Antibody mutations against a DUF952 domain-containing protein

The target is a DUF952 domain-containing protein from Bacteroidota.

Target sequence, possibly a single domain: MDKNIIFHITTAKDWQNALKKGRYSAASLDSEGFIHSSTAEQVTDTANRFFSGQKDLVLLCIDASAIRAPLKYEAPLNHHHANPKETGLYPHIYGVIHLDEVVEVLNFPHDEDELFRLDNIKGITKHL

Starting antibody Fv, numbered sequentially along each chain: VH: EVQLQQSGPELVKPGASVKMSCKASGYTFTEHSMHWVKQKPGQGLEWIGYIDTEDGHAKYNEKFKGKATLTSDKSSSTAYMELSSLTSEDSAVYYCARGSTFDYWGQGTLVTVSA VL: DIVMTQSPATLSVTPGDRVSLSCRASQSILNFLHWYRQKSHESPRLLIKYADERDSGIPSRFSGSGSGSDFTLSINSVEPEDVGVYYCQNGVLFPTTFGSGTKLEIK

Folding the sequences together gives this model.
């Protein structure tokens, strides 16, 4: 498994726009100064807390060792830490993501009960 | 109206370099990446790379690293490709194309490498 | 690299025929599949983006379908102006890759 992979949840439409532009940015870069991302252990909880019920989500699999922007592992903000299993540091990307830093784009579906689970993501295993 | 106007044909000798241009008009140049595609006579399409026209970051197909260099100039809305150390295998038409869907293409620049 | 496989290599038809061109990706590319037509001595032209969205100005006889790894371009009544080579493209990741093309000919 490639242990340097971090994950960013976005929409298929946002990825289309990034491909057109030549770079990926998220609203959090403007409002918070960084793009949120997750480790493999964090990504499902993040999806279920902040993306519940959303369709057409994709998972950007990002090579952390190739990111040009500063990458910092930081504690979540107060509104992000309510889950007891959220005891680790979260990767924050302080700049745009260049398209060659994304190594795979995967569908991120939810189950019939609207939960996201790693085993529903075809192709994820090689990044875990 | 969106247009991509490419520089004219080039006849060059082996070992030389050539730099071609792709001038964009009719849209905001920095809002769309610029891609380059090679087509040898009678053959298919081969992606060379792209340039992010806002920050100048370029990504290359591995096959073209060291062969092609992509640059752009925001002030003239022009993308450039330089091909170095030319051989007969570099004889082709080279296209610029806008964005990832290649919704607009230049007319092509013919490069002929002849001893 | 994602390999794009097109079939058939050549398709000879009579005007008015309905035709289907196949494109398969070596791994899932979601719906990030684009179709182009290249007429002789011209630049390629975008026909269909994102598997099924016609580009502006493309006649309604062209349609695209499929997702994941299997895609189809359909022409429901071929016209003589449709002669050319049709390419599919992986547009999801770099390196972006093209199929080898399907040449459409009129008998």
């Amino acid at each position: 498994m490639d242990k340097n992979i971090i994950f960013h949840i976005t929409t298929a439409k946002d990825w289309q726009n990034a491909l057109k532009k030549g770079r990926y940015s998220a609203a959090s870069l403007d409002s918070e100064g960084f793009i949120h991302s997750s480790t493999a252990e964090q990504v499902t909880d993040t999806a279920n807390r902040f993306f519940s019920g959303q369709k057409d989500l994709v998972l950007l699999c990002i090579d952390a060792s190739a990111i040009r922007a500063p990458l910092k592992y930081e504690a979540p903000l107060n509104h992000h830490h309510a889950n007891p299993k959220e005891t680790g540091l979260y990767p924050h990307i302080y700049g745009v993501i260049h398209l060659d830093e994304v190594v795979e784009v995967l569908n991120f579906p939810h189950d019939e009960d609207e939960l996201f689970r790693l085993d529903n993501i075809k192709g994820i295993t090689k990044h875990l | 109206e969106v247009q991509l106007q490419q520089s004219g044909p080039e006849l060059v000798k082996p070992g030389a370099s050539v730099k071609m241009s792709c001038k964009a008009s009719g849209y905001t140049f920095t809002e769309h990446s610029m891609h380059w595609v090679k087509q040898k006579p009678g053959q298919g399409l081969e992606w060379i790379g792209y340039i992010d026209t806002e920050d100048g970051h370029a990504k290359y197909n591995e096959k073209f690293k060291g062969k092609a260099t992509l640059t752009s100039d925001k002030s003239s809305s022009t993308a450039y490709m330089e091909l170095s150390s030319l051989t007969s295998e570099d004889s082709a038409v080279y296209y610029c194309a806008r964005g990832s869907t290649f919704d607009y293409w230049g007319q092509g620049t013919l490069v002929t490498v002849s001893a | 690299d994602i390999v794009m496989t097109q079939s058939p290599a050549t398709l000879s038809v009579t005007p008015g025929d309905r035709v289907s061109l196949s494109c398969r990706a070596s791994q899932s590319i979601l719906n990030f599949l684009h179709w182009y037509r290249q007429k002789s001595h011209e630049s390629p032209r975008l026909l269909i983006k994102y598997a099924d969205e016609r580009d502006s100005g493309i006649p309604s006889r062209f349609s695209g379908s499929g997702s994941g790894s299997d895609f189809t371009l359909s022409i429901n009544s071929v016209e003589p102006e449709d002669v050319g080579v049709y390419y599919c493209q992986n547009g999801v990741l770099f390196p972006t890759t093209f199929g080898s093309g399907t040449k459409l000919e009129i008998k």

All structures and binding outcomes described here are computed predictions, not measurements.

1. What does light-chain F32->Y + G91->Q do to the starting design? Result: Predicted binding is about the same, so the start remains the current lead. Tyrosine lies against target W15, Q16 and L19 as phenylalanine does, and glutamine, like glycine, only grazes target L19. The added polar groups appear to find no new partner.

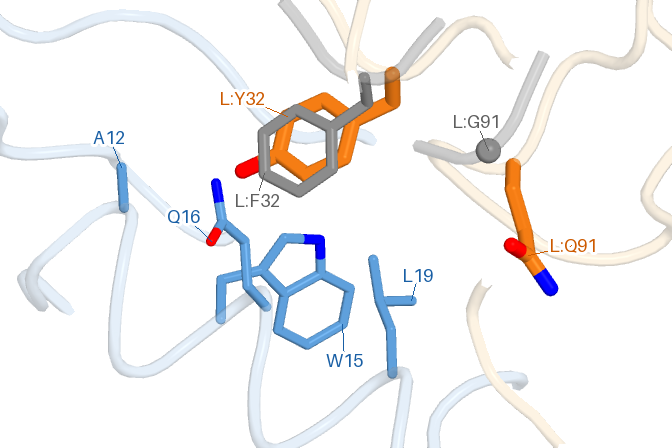
Light-chain F32->Y + G91->Q near target W15, Q16 and L19, with old side chains gray, new ones orange and target residues blue. The close-ups each come from a single predicted structure, whose polar contacts are dashed; a bond that most other predictions lack is treated as absent in the text.

2. How does light-chain L93->F fare? Result: It is predicted to impair binding and is dropped. Leucine covers target V102, V103 and E104, whereas the ring shifts to E104 and V105. Light-chain V92 loses its backbone hydrogen bond to target W15, and light-chain F94 leaves target L19, suggesting that the ring displaces its loop.

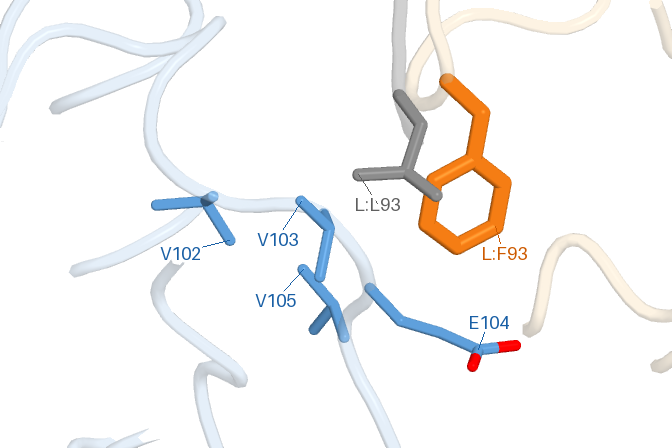
Light-chain L93->F beside target V102 through V105.

3. What happens with light-chain L30->S + V92->Y + L93->W? Result: Predicted binding is far weaker, and the lead stands. The original residues cover target V102 through V105 and N107, but the mutant cannot be placed reliably. Two large neighbouring rings may crowd this surface, though no single mutation can be blamed.

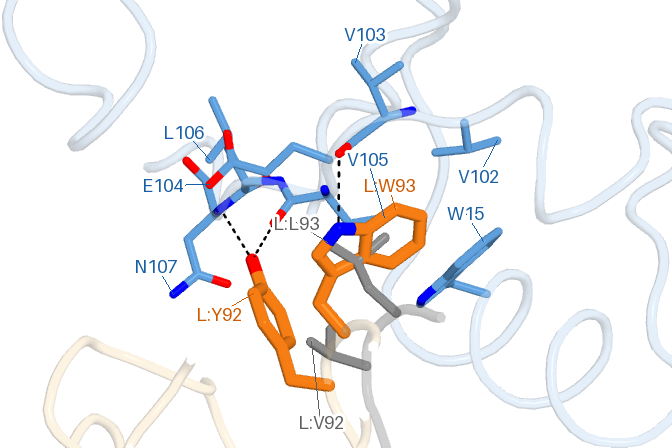
Light-chain V92->Y + L93->W with target W15 and V102 through N107.

4. What about light-chain L30->Y + G91->R? Result: Computed binding goes down sharply, and neither is kept. In the lead, light-chain L30 rests on target N107 and light-chain G91 brushes target L19. The mutant's placement is too uncertain for contacts to explain the drop.

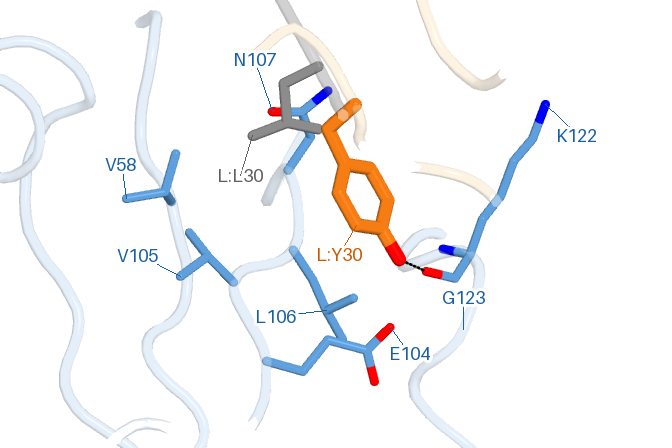
Light-chain L30->Y near target V58 and E104 through N107.

5. Does heavy-chain E31->D + A58->T change binding? Result: The prediction hardly moves, and the lead stays. Either acid only skims target K20 and K21, and heavy-chain position 58 makes no lasting contact. The salt bridge from heavy-chain E54 to target R23 disappears, so it seems dispensable.

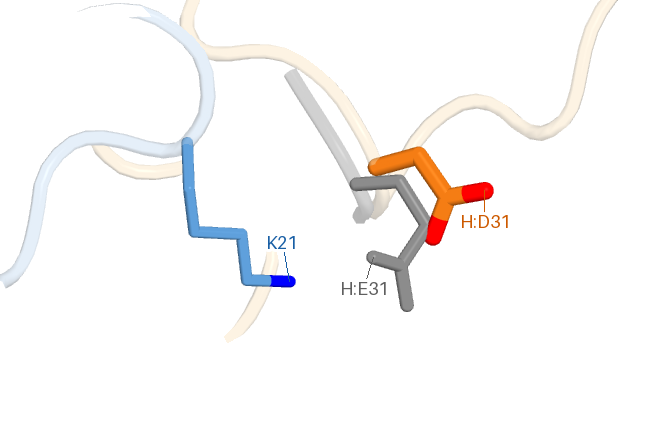
Heavy-chain E31->D beside target K21.

6. What comes of heavy-chain T30->N + light-chain G91->A + F94->Y? Result: The set is inferior by the score and is discarded. Heavy-chain position 30 loses its backbone hydrogen bond to target K21, while both light-chain positions keep their contacts. The lost bond could matter, as could a new hydroxyl near hydrophobic target L19 and L99.

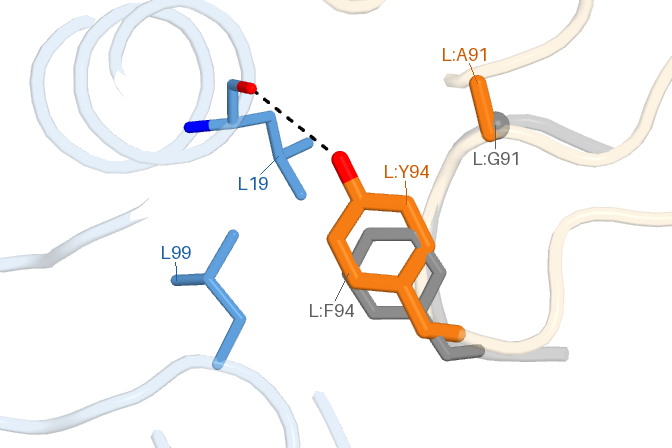
Light-chain G91->A + F94->Y with target L19 and L99.

7. How does heavy-chain S33->R + D52->E + S100->Y compare? Result: It is predicted to diminish binding, leaving the lead unchanged. Arginine trades serine's hydrogen bonds with the target K20 and K21 backbone for one to the L19 backbone. Glutamate loses aspartate's salt bridge to target R23. Tyrosine adds contact with target K20, but neighbouring packing is lost, perhaps because the larger residues shift the loops.

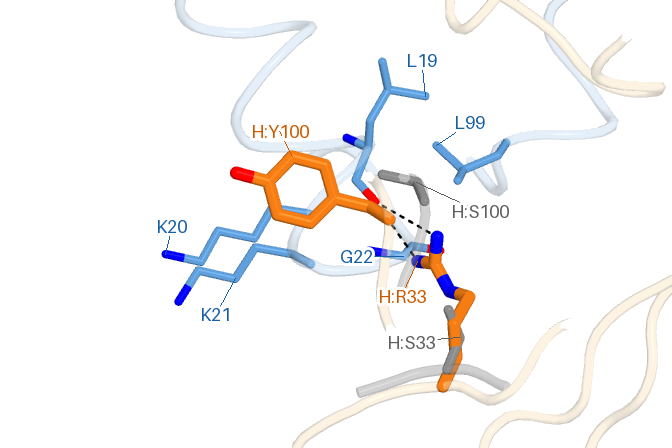
Heavy-chain S33->R + S100->Y near target L19 through G22, with the old binder laid onto the new pose.

8. And heavy-chain T30->H + S33->Y + S100->D? Result: Computed binding goes down, so none is kept. Histidine loses threonine's backbone bond to target K21, and aspartate meets target K20 instead of L19. Tyrosine bonds to the target K21 and G22 backbone, but serine's backbone-to-backbone pairing is gone. As in round 7, bulk may prevent a close approach.

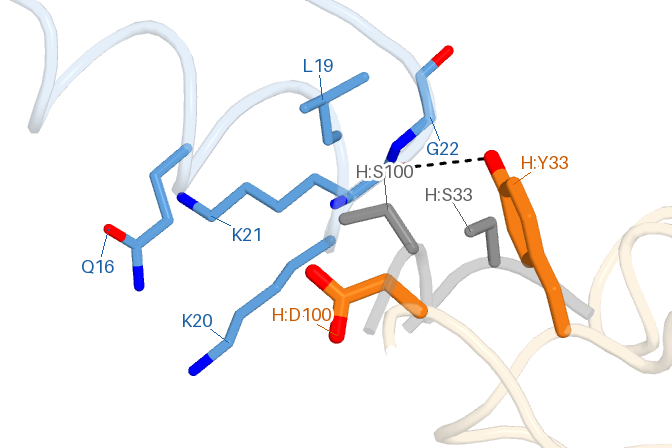
Heavy-chain S33->Y + S100->D with target Q16 and L19 through G22.

9. What is the effect of light-chain F32->D + L93->V? Result: Predicted binding is weaker, and the pair is dropped. Aspartate gives up the ring's packing against target W15, Q16 and L19, while valine reaches target E104 but not V102 or V103. New heavy-chain hydrogen bonds apparently cannot repay the lost nonpolar contact.

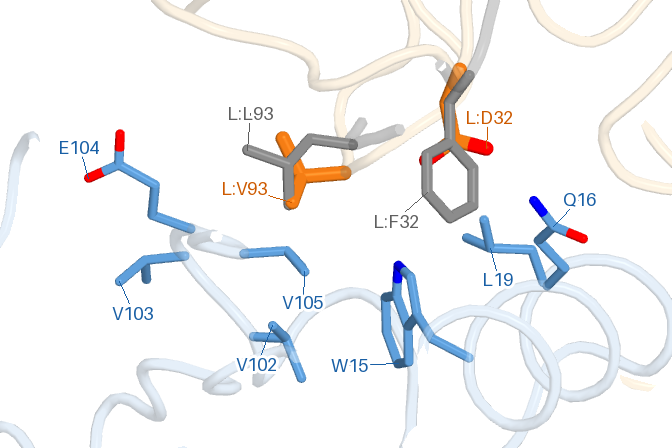
Light-chain F32->D + L93->V with target W15, Q16, L19 and V102 through V105.

10. How does heavy-chain T101->D + light-chain V92->I perform? Result: The pair is predicted to boost binding and becomes the current lead. Isoleucine keeps valine's backbone bond to target W15 and its packing against V105. Aspartate just reaches target K20, and heavy-chain S100 gains a hydrogen bond to the target L19 backbone. Charge attraction or fuller packing could be responsible.

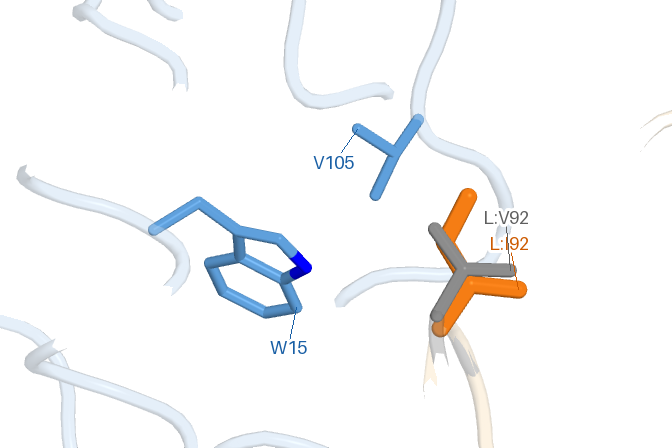
Light-chain V92->I beside target W15 and V105.

11. What follows from heavy-chain T30->I + S33->G + light-chain N31->L? Result: The design is about level by the score, and round 10 still leads. Glycine preserves backbone pairing with target K20 and K21, which needs no side chain. The backbone bond from heavy-chain position 30 moves from target R23 to K21, and leucine loses only a faint contact with target Q16.

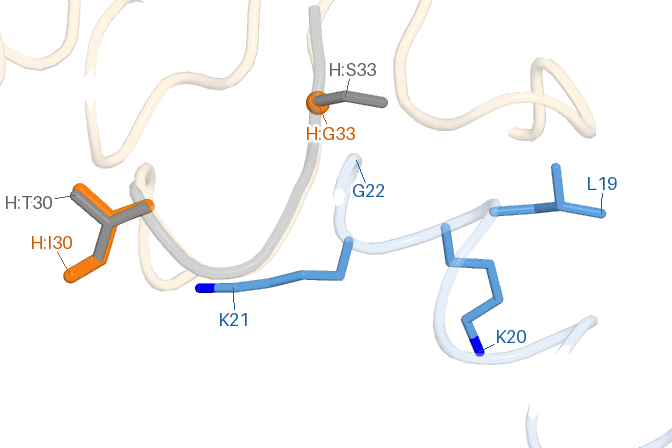
Heavy-chain T30->I + S33->G along target L19 through G22.

12. What does heavy-chain D55->L do? Result: Computed binding goes up, making this the current lead. Aspartate's hydrogen bond to target H98 gives way to leucine packing against target R23, whose long side chain offers nonpolar surface. Heavy-chain D52 also settles against that arginine, and heavy-chain K59 bonds to target H98, although it nears the like-charged target R68. Packing may serve better here than a third acid in this loop.

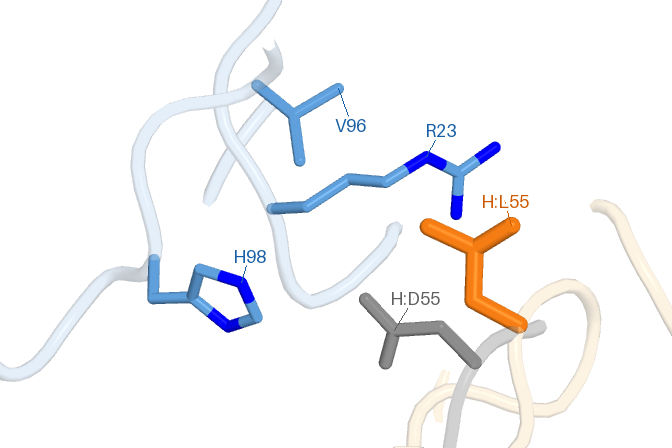
Heavy-chain D55->L with target R23, V96 and H98.

13. How about heavy-chain S33->A? Result: Predicted binding is essentially unchanged, so the lead keeps serine. Alanine loses a hydrogen bond to the target K20 backbone but retains the backbone-to-backbone one. The hydroxyl therefore seems to contribute little.

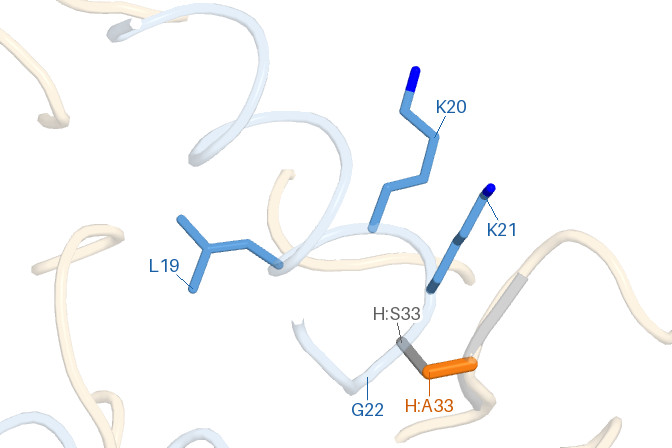
Heavy-chain S33->A beside target L19 through G22.

14. What happens with heavy-chain S33->A + light-chain G91->R + L93->R? Result: The set is predicted to improve binding, and all three join the current lead. Where glycine hardly reaches, light-chain R91 lies against target L19 and bonds to its backbone. Light-chain R93 keeps leucine's packing on target V103 and E104, adding a hydrogen bond to the V103 backbone and a salt bridge to E104. Alanine now contacts target K21, but its neutral showing alone points to one or both arginines.

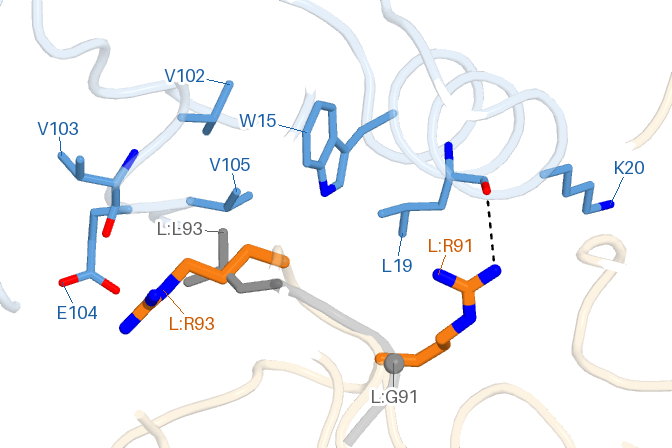
Light-chain G91->R + L93->R with target W15, L19, K20 and V102 through V105.

15. How does heavy-chain H57->N + G99->T + light-chain Y50->L fare? Result: It is far inferior by the score and is discarded. Asparagine largely loses histidine's contact with target H98, threonine presses on target K20, and leucine still meets target Q16. Heavy-chain K59 and light-chain R91 both lose hydrogen bonds, suggesting a disturbance beyond the mutated sites.

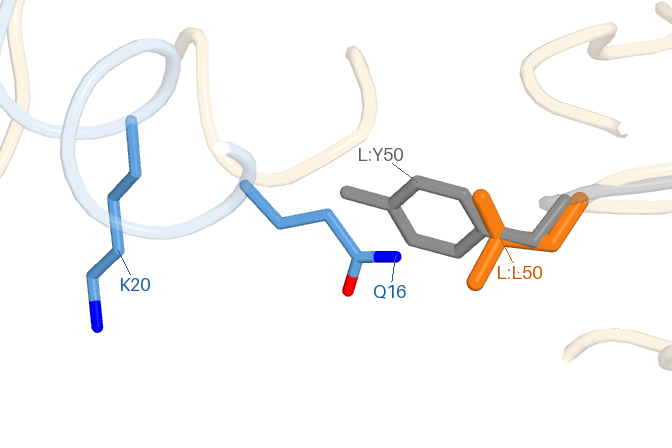
Light-chain Y50->L near target Q16 and K20.

16. What comes of heavy-chain Y50->W + K59->L + S100->F? Result: Predicted binding is much weaker, and the lead stands. Tryptophan loses tyrosine's bond to the target G22 backbone and its contact with L99. Leucine cannot make lysine's hydrogen bond to target H98 or salt bridge to D100. Phenylalanine still touches target K20, but heavy-chain A33 loses its backbone pairing there. These losses plausibly add up.

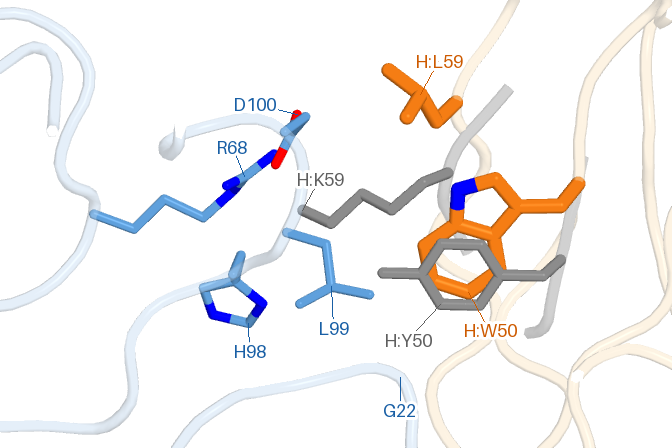
Heavy-chain Y50->W + K59->L with target G22, R68 and H98 through D100.

The best design comes from round 14, with predicted binding far stronger than the start. It carries heavy-chain S33->A + D55->L + T101->D and light-chain G91->R + V92->I + L93->R.

Final sequence: VH: EVQLQQSGPELVKPGASVKMSCKASGYTFTEHAMHWVKQKPGQGLEWIGYIDTELGHAKYNEKFKGKATLTSDKSSSTAYMELSSLTSEDSAVYYCARGSDFDYWGQGTLVTVSA VL: DIVMTQSPATLSVTPGDRVSLSCRASQSILNFLHWYRQKSHESPRLLIKYADERDSGIPSRFSGSGSGSDFTLSINSVEPEDVGVYYCQNRIRFPTTFGSGTKLEIK

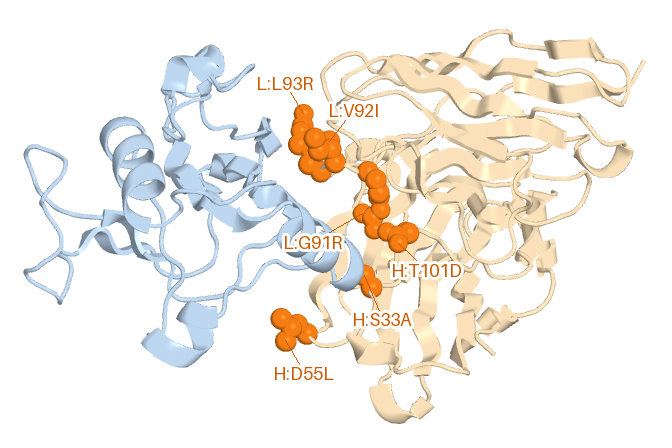
The whole final complex, with the target pale blue, the binder pale orange and side chains that differ from the start as orange spheres.

What does this target want from a binder? Around target K20 through R23, the predictions favor a small residue at heavy-chain position 33, allowing the backbones to pair, and leucine at heavy-chain position 55. Acids at heavy-chain positions 52 and 101 form salt bridges with target R23 and K20, respectively. Heavy-chain Y50, H57 and K59 cover target H98 through D100 with rings and a positive charge, though none is tested alone.

On the light chain, the predictions favor an aromatic at position 32 against target W15, Q16 and L19, and a branched hydrophobic residue at 92 against target V105. They also favor arginines at light-chain 91 and 93, taken together, which combine packing with bonds to the target backbone and a salt bridge to target E104.

The clearest thing to avoid is an aromatic at light-chain position 93. Bulky residues at heavy-chain positions 33 and 100, or an acid at light-chain position 32, also accompany weaker predicted binding, though that evidence comes only from combined mutations.